# Editing a minibinder against bleomycin resistance protein

The starting design is a 68-residue minibinder that rests two helices against its target, a bleomycin resistance protein from the PVC group of bacteria.

Target sequence: MPSPRLTSSASVLLVRDVVTAANHYRDALGFTYERFWGEPPDFVILKRDGLHLMLTLAPRGTAIVPHWQVKSGMWNVYFWVNDVDALFAEFQQRGAKIDYGLGNKPYGVREFGVQDLDGYDLGFGQVR

Starting binder: QSKIERVQEFIKQMEAEIKELAKQLEEAEKAGDKEKAKKVKKELEEAEVLLQKAYFYLDYLQYLERQQ

Predicted complex (target, then binder):
């Protein structure tokens, strides 16, 4: 019997408006989606390069607290990238909100960060 | 010096810095110095996040080495 293996993963983020957030991820960060779920829409599955990211509608009155607000500098999501310079240029062209610009860490990682509409920090890096 | 060695040295440095900041926070709280305690607490939190990022980078570098 072959051993079981995890074949993928996906994070879930609470958002203030699923349609608005999904369209931002599409336009600014190059994700796609096929449909919204729920009536009115309360869930979406974003896809890029075989990776998934899900957005779910925050209940009314729920505070959304991105990690950086309680742990300074901490991302909510991180992506390893095959060409981080090209991705940075793409995100700038698309109008993404750059949280911190493309730079070299002293330990051989080249990285930048963006912030989404709900304030979540996303990191993008490449080992050089 | 390899990337793994560089990040390991950085981790060691950050662990020492966090230990020193923890001491400074304890001393500031003991002295009732609220302004100093608040400043050191923020520095400590930032250092802890940076250390956790370094752990993540080290783990990924080690993973890549094993793929060869």
């Amino acid at each position: 019997m072959p051993s079981p293996r995890l074949t993928s993963s996906a994070s879930v983020l609470l958002v203030r408006d699923v349609v608005t957030a999904a369209n931002h991820y599409r336009d600014a960060l190059g994700f796609t989606y096929e449909r919204f779920w729920g009536e009115p829409p309360d869930f979406v599955i974003l896809k890029r390069d075989g990776l998934h990211l899900m957005l779910t509608l925050a209940p009314r009155g729920t505070a959304i607290v991105p990690h950086w607000q309680v742990k300074s500098g901490m991302w909510n999501v991180y992506f390893w990238v095959n060409d981080v310079d090209a991705l940075f240029a793409e995100f700038q062209q698309r109008g993404a909100k750059i949280d911190y610009g493309l730079g070299n860490k002293p330990y051989g990682v080249r990285e930048f960060g963006v912030q989404d509409l709900d304030g979540y920090d996303l990191g993008f890096g490449q080992v050089r | 010096q390899s990337k793994i060695e560089r990040v390991q040295e950085f981790i060691k440095q950050m662990e020492a810095e966090i230990k020193e900041l923890a001491k400074q926070l304890e001393e500031a709280e003991k002295a009732g110095d609220k302004e100093k305690a608040k400043k050191v607490k923020k520095e400590l939190e930032e250092a802890e996040v940076l250390l956790q990022k370094a752990y993540f980078y080290l783990d990924y570098l080690q993973y890549l080495e094993r793929q060869q």

Helix 1 lies along the target's Pro106, Tyr107 and Gly108 and reaches its Val127 and Arg128. Helix 2 runs from the target's Lys71–Trp75 loop across its strand residues Tyr78, Trp80, Val109 and Val127. All edits are to the binder.

Every structure and binding change here is computed, and none is confirmed by measurement.

## 1. K42R/F56L

Q: Is K42R/F56L predicted to outperform the starting design at binding?

A: No, it underperforms. Binder Lys42 only grazes target Ser72, whereas Phe56 sits against the target's Trp75, Tyr78 and Trp80. Leucine may fill that aromatic patch less well, but the variant has no reliable pose to show it.

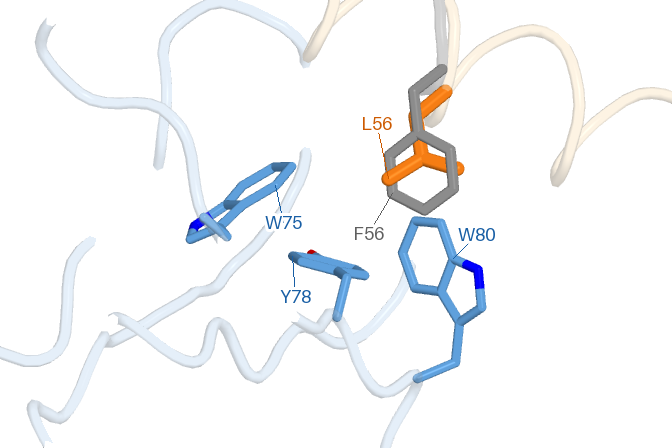
F56L beside target Trp75, Tyr78 and Trp80, with the old side chain gray, the new one orange and target residues blue. Only one of the repeated predictions is pictured each time, with dashes for its possible hydrogen bonds; a bond that most other predictions lack is treated as absent in the text.

## 2. K3W/Y57F

Q: Is it correct to expect K3W/Y57F to bind better than the running best?

A: Incorrect; it falls far short. Binder Lys3 hydrogen-bonds to the backbone of target Arg128, and Tyr57 to target Glu111. The edits remove the amine and hydroxyl, though an uncertain pose leaves the cause open.

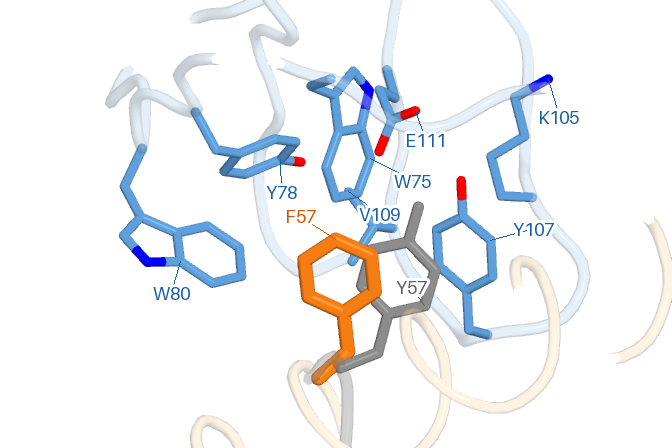
Y57F among target Trp75, Trp80, Tyr107 and Glu111.

## 3. Y57A/L61M

Q: In predicted binding, is Y57A/L61M an improvement or a regression?

A: A large improvement, and the new running best. Binder Tyr57 contacts the target's Trp75, Trp80, Tyr107, Val109 and Glu111; alanine keeps only Tyr107. Met61 retains leucine's contact with target Val127 and adds Gly108. Binder Leu50 and Lys53 now also reach target Tyr107, suggesting that removing the ring lets helix 2 settle closer.

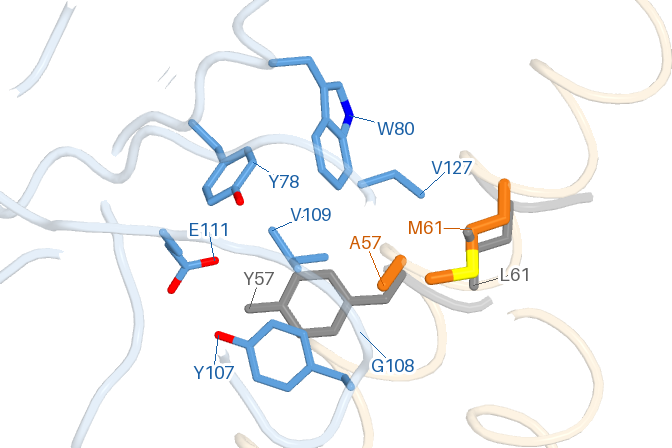
Y57A/L61M near target Trp80, Tyr107, Gly108 and Val127.

## 4. F10L/K42F/V49I

Q: Is F10L/K42F/V49I predicted to impair binding?

A: Yes, binding is impaired. Binder Leu10 meets target Pro106 and Tyr107, as phenylalanine does, and Phe42 makes no lasting contact. Ile49 keeps target Lys71 and Met74 but loses Gly73, so valine may fit this loop better.

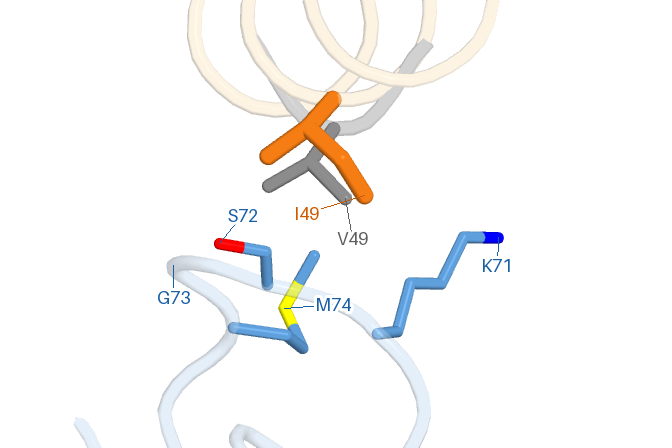
V49I beside the target's Lys71–Met74 loop.

## 5. F10Y/A57K

Q: Is F10Y/A57K predicted to bind more strongly?

A: No, it appears much weaker, with no dependable pose. Binder Phe10 and Ala57 both lean on target Tyr107. An added hydroxyl or a long, charged chain could be hard to accommodate there.

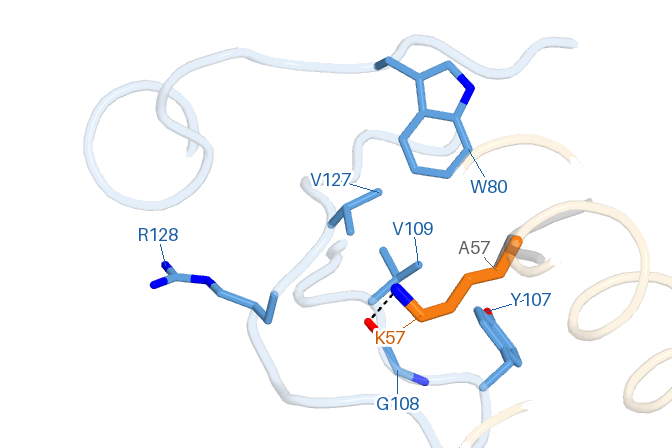
A57K near target Trp80, Tyr107 and Val109.

## 6. F56I/Y60L

Q: Does F56I/Y60L outperform the running best in modelled binding?

A: No, it underperforms badly. Binder Leu60 preserves tyrosine's contacts with target Trp80 and Val127. Ile56 holds target Trp80 but loses Trp75 and Tyr78, making the missing phenyl ring the likelier cause.

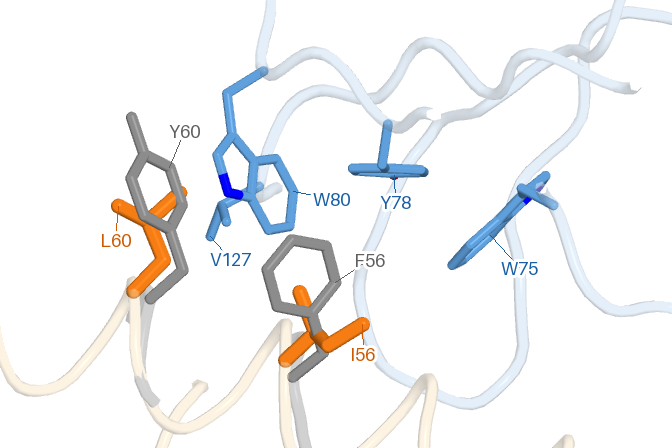
F56I/Y60L against target Trp75, Tyr78, Trp80 and Val127.

## 7. K42G/Y60M

Q: Is it correct to expect better binding from K42G/Y60M?

A: Incorrect; performance is on par, and the running best stays. Binder Gly42 gives up a marginal contact with target Ser72, while Met60 covers target Trp80 and Val127 as tyrosine does. Position 60 apparently needs no ring.

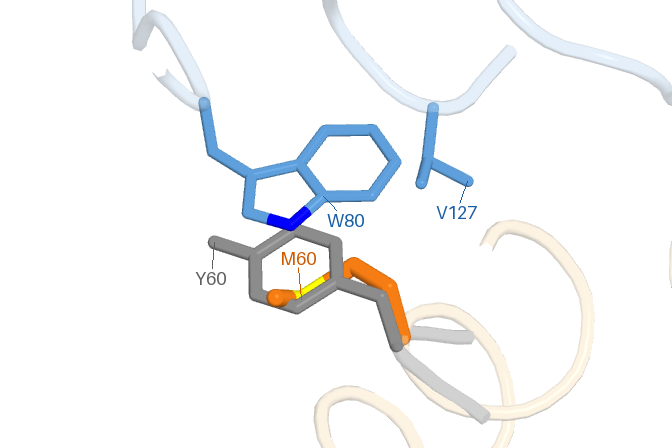
Y60M beside target Trp80 and Val127.

## 8. K3F/Q52Y/A54I

Q: Is K3F/Q52Y/A54I a predicted improvement or regression?

A: A large regression. In the running best, binder Lys3 rests on target Arg128, Gln52 skims target Lys71 and Met74, and Ala54 skims target Tyr107. Bulky replacements may crowd these edges, but the pose is too uncertain to tell.

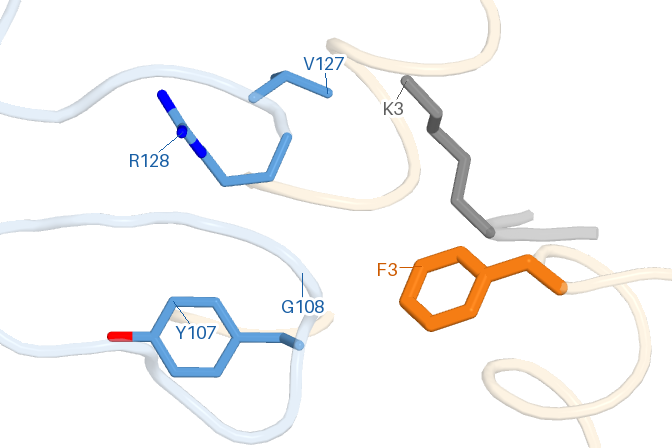
K3F near target Gly108, Val127 and Arg128.

## 9. K3R/V49I/A57G

Q: Is K3R/V49I/A57G expected to impair binding?

A: Yes, it is. Binder Arg3 adds target Val127 and a backbone hydrogen bond to target Arg128, and Ala54 gains target Tyr107. However, Ile49 again loses target Gly73, and Gly57 leaves target Tyr107, only brushing Trp80, Val109 and Val127. Glycine may also loosen the helix.

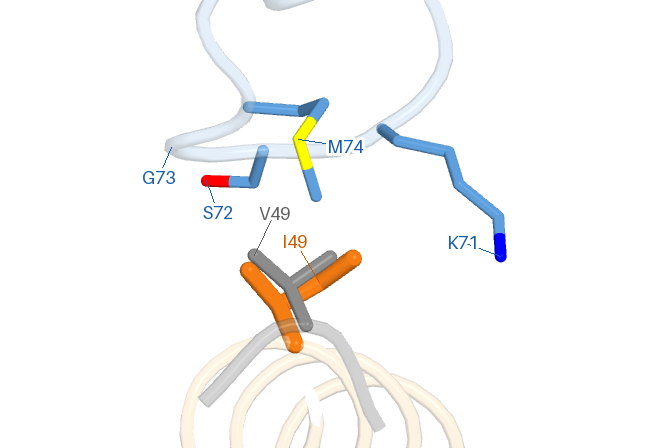
V49I next to target Lys71, Gly73 and Met74.

## 10. F10Q/K53L

Q: Is F10Q/K53L predicted to bind more strongly?

A: No, it appears far weaker, and its placement is unresolved. Binder Lys53 lies along target Trp75 and Tyr107 and hydrogen-bonds to the Gly73 backbone, a bond leucine's side chain cannot make. Gln10 meanwhile removes the ring facing target Pro106 and Tyr107. Either loss could matter.

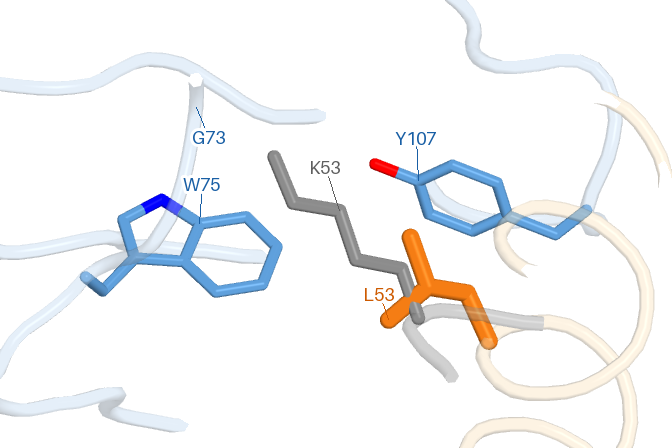
K53L beside target Gly73, Trp75 and Tyr107.

## 11. E29R/Y60R/M61L

Q: Should E29R/Y60R/M61L outperform the running best in computed binding?

A: No, they perform alike, so nothing carries forward. Binder position 29 has no stable target contact either way. Arg60 keeps target Trp80 and Val127, while Leu61 keeps target Val127 but loses Gly108. This hints that Ala57 contributes more than Met61 to variant 3, although edits here could offset each other.

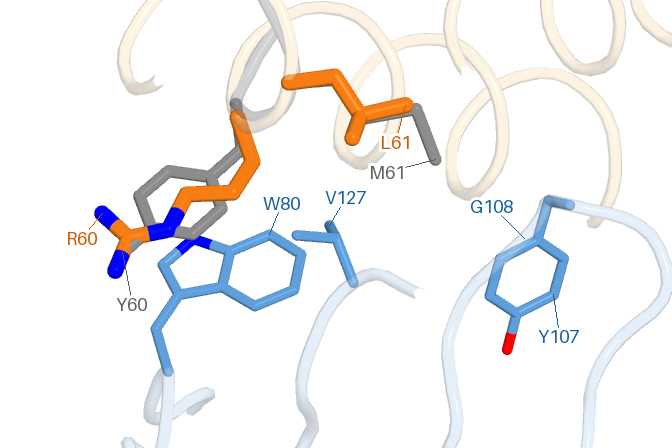
Y60R/M61L near target Trp80, Gly108 and Val127.

## 12. K42E/K53R/A54M

Q: Is it correct that K42E/K53R/A54M improves predicted binding?

A: Incorrect; it does much worse. Binder Glu42 makes no persistent contact. Arg53 keeps lysine's contacts and forms a salt bridge with target Glu111, but approaches the like-charged target Lys105. Met54 presses on target Tyr107 while binder Phe10 loses it. Repulsion or crowding may outweigh the gains.

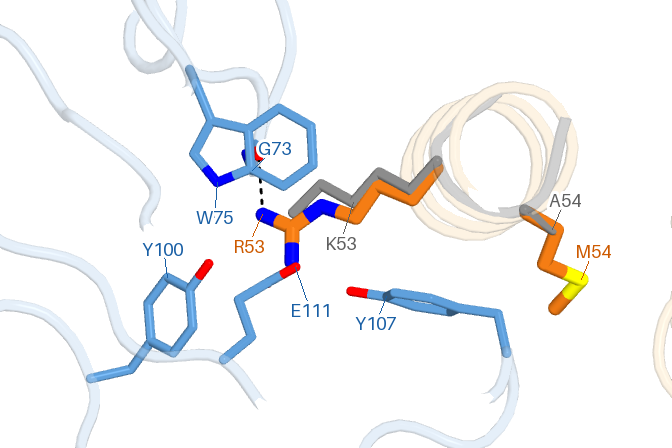
K53R/A54M around target Gly73, Trp75, Tyr107 and Glu111.

## 13. K3R/E29R/Y60K

Q: For modelled binding, is K3R/E29R/Y60K an improvement or a regression?

A: An improvement, and all three edits carry forward. Binder position 3 shifts from target Arg128 to Val127, and Arg29 stays clear of the target. Lys60 retains target Trp80 and Val127, plausibly through the hydrocarbon part of its chain. The contacts do not clearly explain the gain.

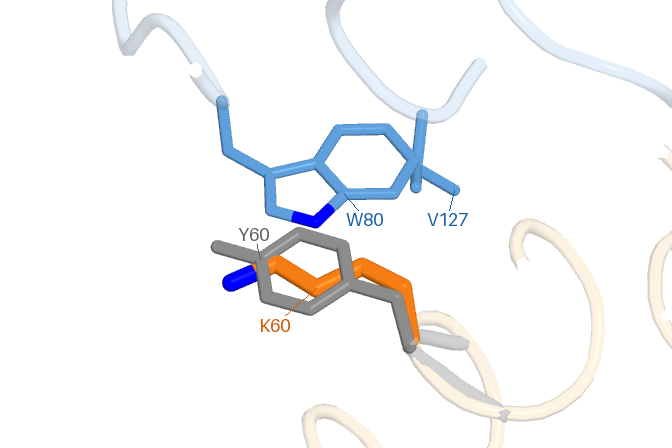
Y60K against target Trp80 and Val127.

## 14. V7Q/Q52H/A57G

Q: Does V7Q/Q52H/A57G impair predicted binding?

A: Yes, severely. Binder Gln7 trades packing on target Tyr107 for a hydrogen bond to its backbone, His52 loses faint contacts with target Lys71 and Met74, and Gly57 again leaves target Tyr107. Binder Arg3 and Leu64 also lose target Val127, and Val49 loses target Gly73, suggesting a broadly looser fit.

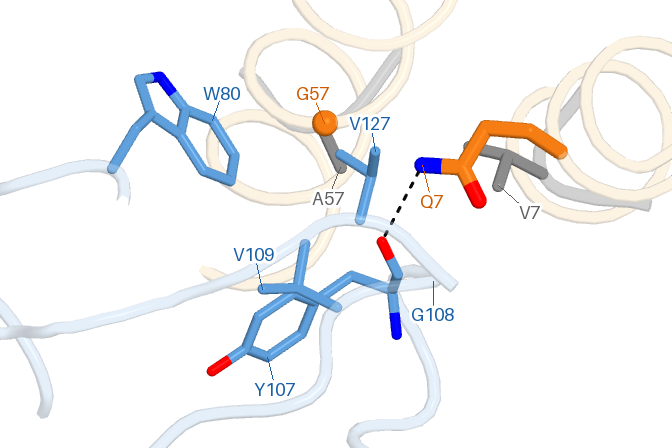
V7Q and A57G near target Trp80, Tyr107 and Val127.

## 15. E46Q/A54S/F56E

Q: Is E46Q/A54S/F56E predicted to bind more strongly?

A: No, it appears much weaker and has no trustworthy pose. Binder Glu46 and Ala54 only graze target Ser72 and Tyr107, respectively. The likelier problem is Glu56, which brings a negative charge to the target's aromatic patch.

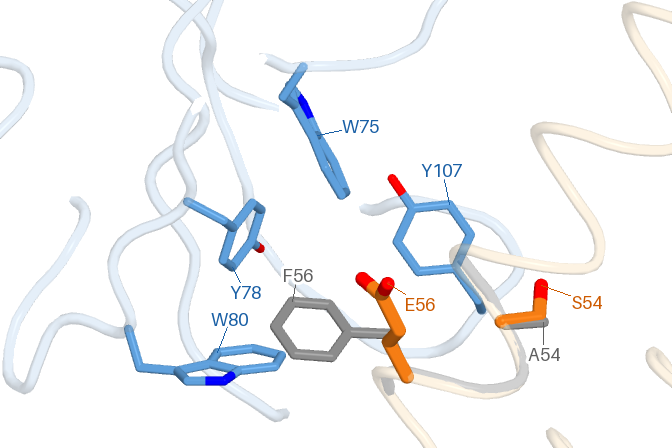
F56E and A54S, overlaid on the earlier design's pose, near target Trp75, Tyr78, Trp80 and Tyr107.

## 16. F10L/K60R/L64T

Q: Is F10L/K60R/L64T expected to outperform the running best at binding?

A: No, it underperforms. Binder Leu10 and Arg60 keep their predecessors' partners, but the smaller, more polar Thr64 loses leucine's contact with target Val127. That loss may contribute, as may leucine's smaller surface at position 10.

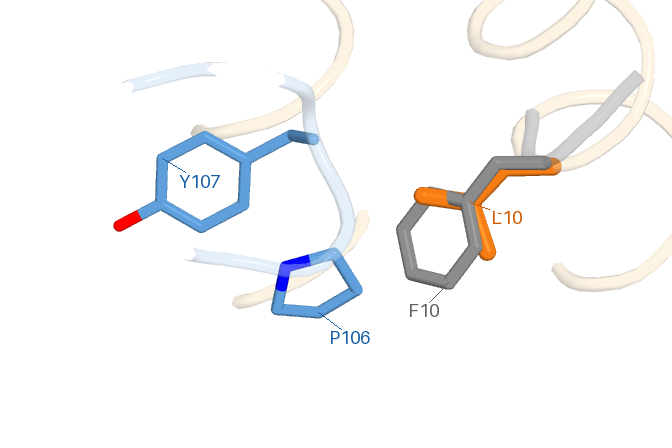
F10L beside target Pro106 and Tyr107.

## 17. A57F/M61S/L64W

Q: Is it correct to predict better binding for A57F/M61S/L64W?

A: Incorrect; it falls far behind, without a reliable pose. Binder Phe57 restores bulk beside target Tyr107, Ser61 shortens the chain covering target Gly108 and Val127, and Trp64 enlarges another neighbour of Val127. Any of these could disturb the fit.

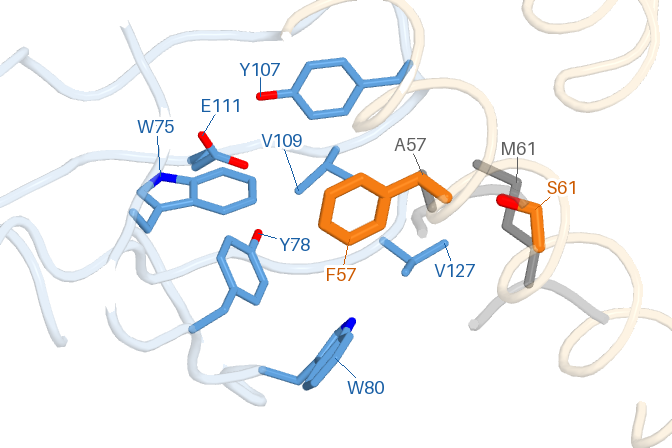
A57F/M61S near target Trp80, Tyr107, Val109 and Val127.

## 18. E46I/K60I

Q: In computed binding, is E46I/K60I an improvement or a regression?

A: A regression. Binder Ile46 still just brushes target Ser72, Ile60 keeps target Trp80 and Val127, and binder Glu45 gains target Lys71. These contacts do not account for the decline, though branched isoleucine may suit position 60 less than flexible lysine.

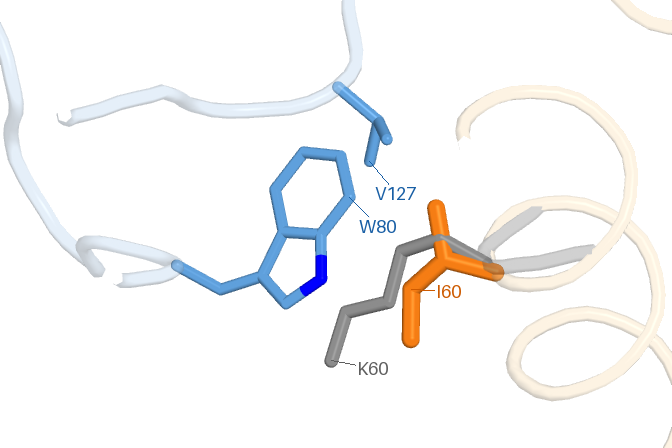
K60I beside target Trp80 and Val127.

## 19. Q52K/F56Y

Q: Is Q52K/F56Y predicted to impair binding?

A: Yes, greatly, and the pose becomes uncertain. Binder Lys52 could place positive charge near target Lys71, while Tyr56 adds a hydroxyl that the target's aromatic patch may not accommodate. The two effects cannot be separated.

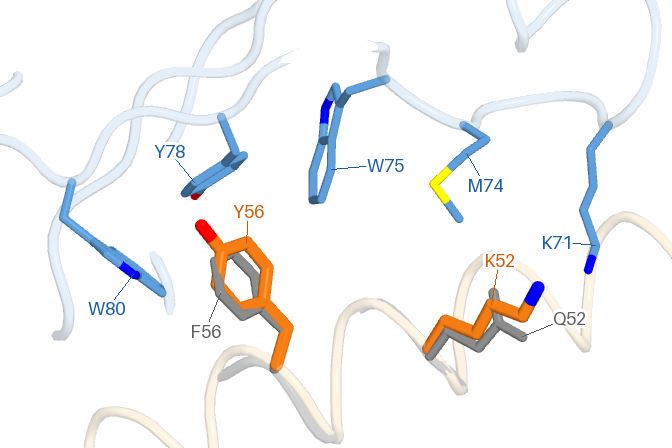
Q52K/F56Y, overlaid on the earlier design's pose, near target Lys71, Met74, Trp75, Tyr78 and Trp80.

## The overall best

Variant 13 carries K3R/E29R/Y57A/Y60K/L61M. It has a confidently modelled interface and is predicted to bind far better than the start.

Final binder: QSRIERVQEFIKQMEAEIKELAKQLEEARKAGDKEKAKKVKKELEEAEVLLQKAYFALDKMQYLERQQ

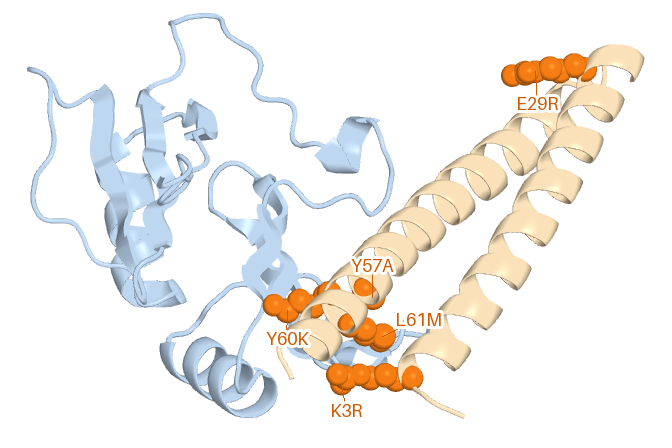
The final complex, with the target pale blue, the binder pale orange and side chains that differ from the start as orange spheres.

## What this target wants

These preferences are inferences, since every variant combines edits. The predictions favor phenylalanine at binder position 56, against the target's Trp75, Tyr78 and Trp80. Around target Tyr107, they favor nonpolar packing from binder Val7, Phe10 and Leu50, with small alanines at 54 and 57. At the target's Gly73 loop, they favor binder Val49 and the backbone hydrogen bond from Lys53.

Target Val127 is best covered by binder Arg3, Met61, Leu64 and a long, flexible chain at 60, preferably lysine, which also meets target Trp80.

The predictions argue against replacing binder Phe10, Lys53 or Phe56, adding bulk at 54 or 57, placing glycine at 57, or putting polar side chains at 7, 61 or 64. Extra contacts alone do not ensure better predicted binding.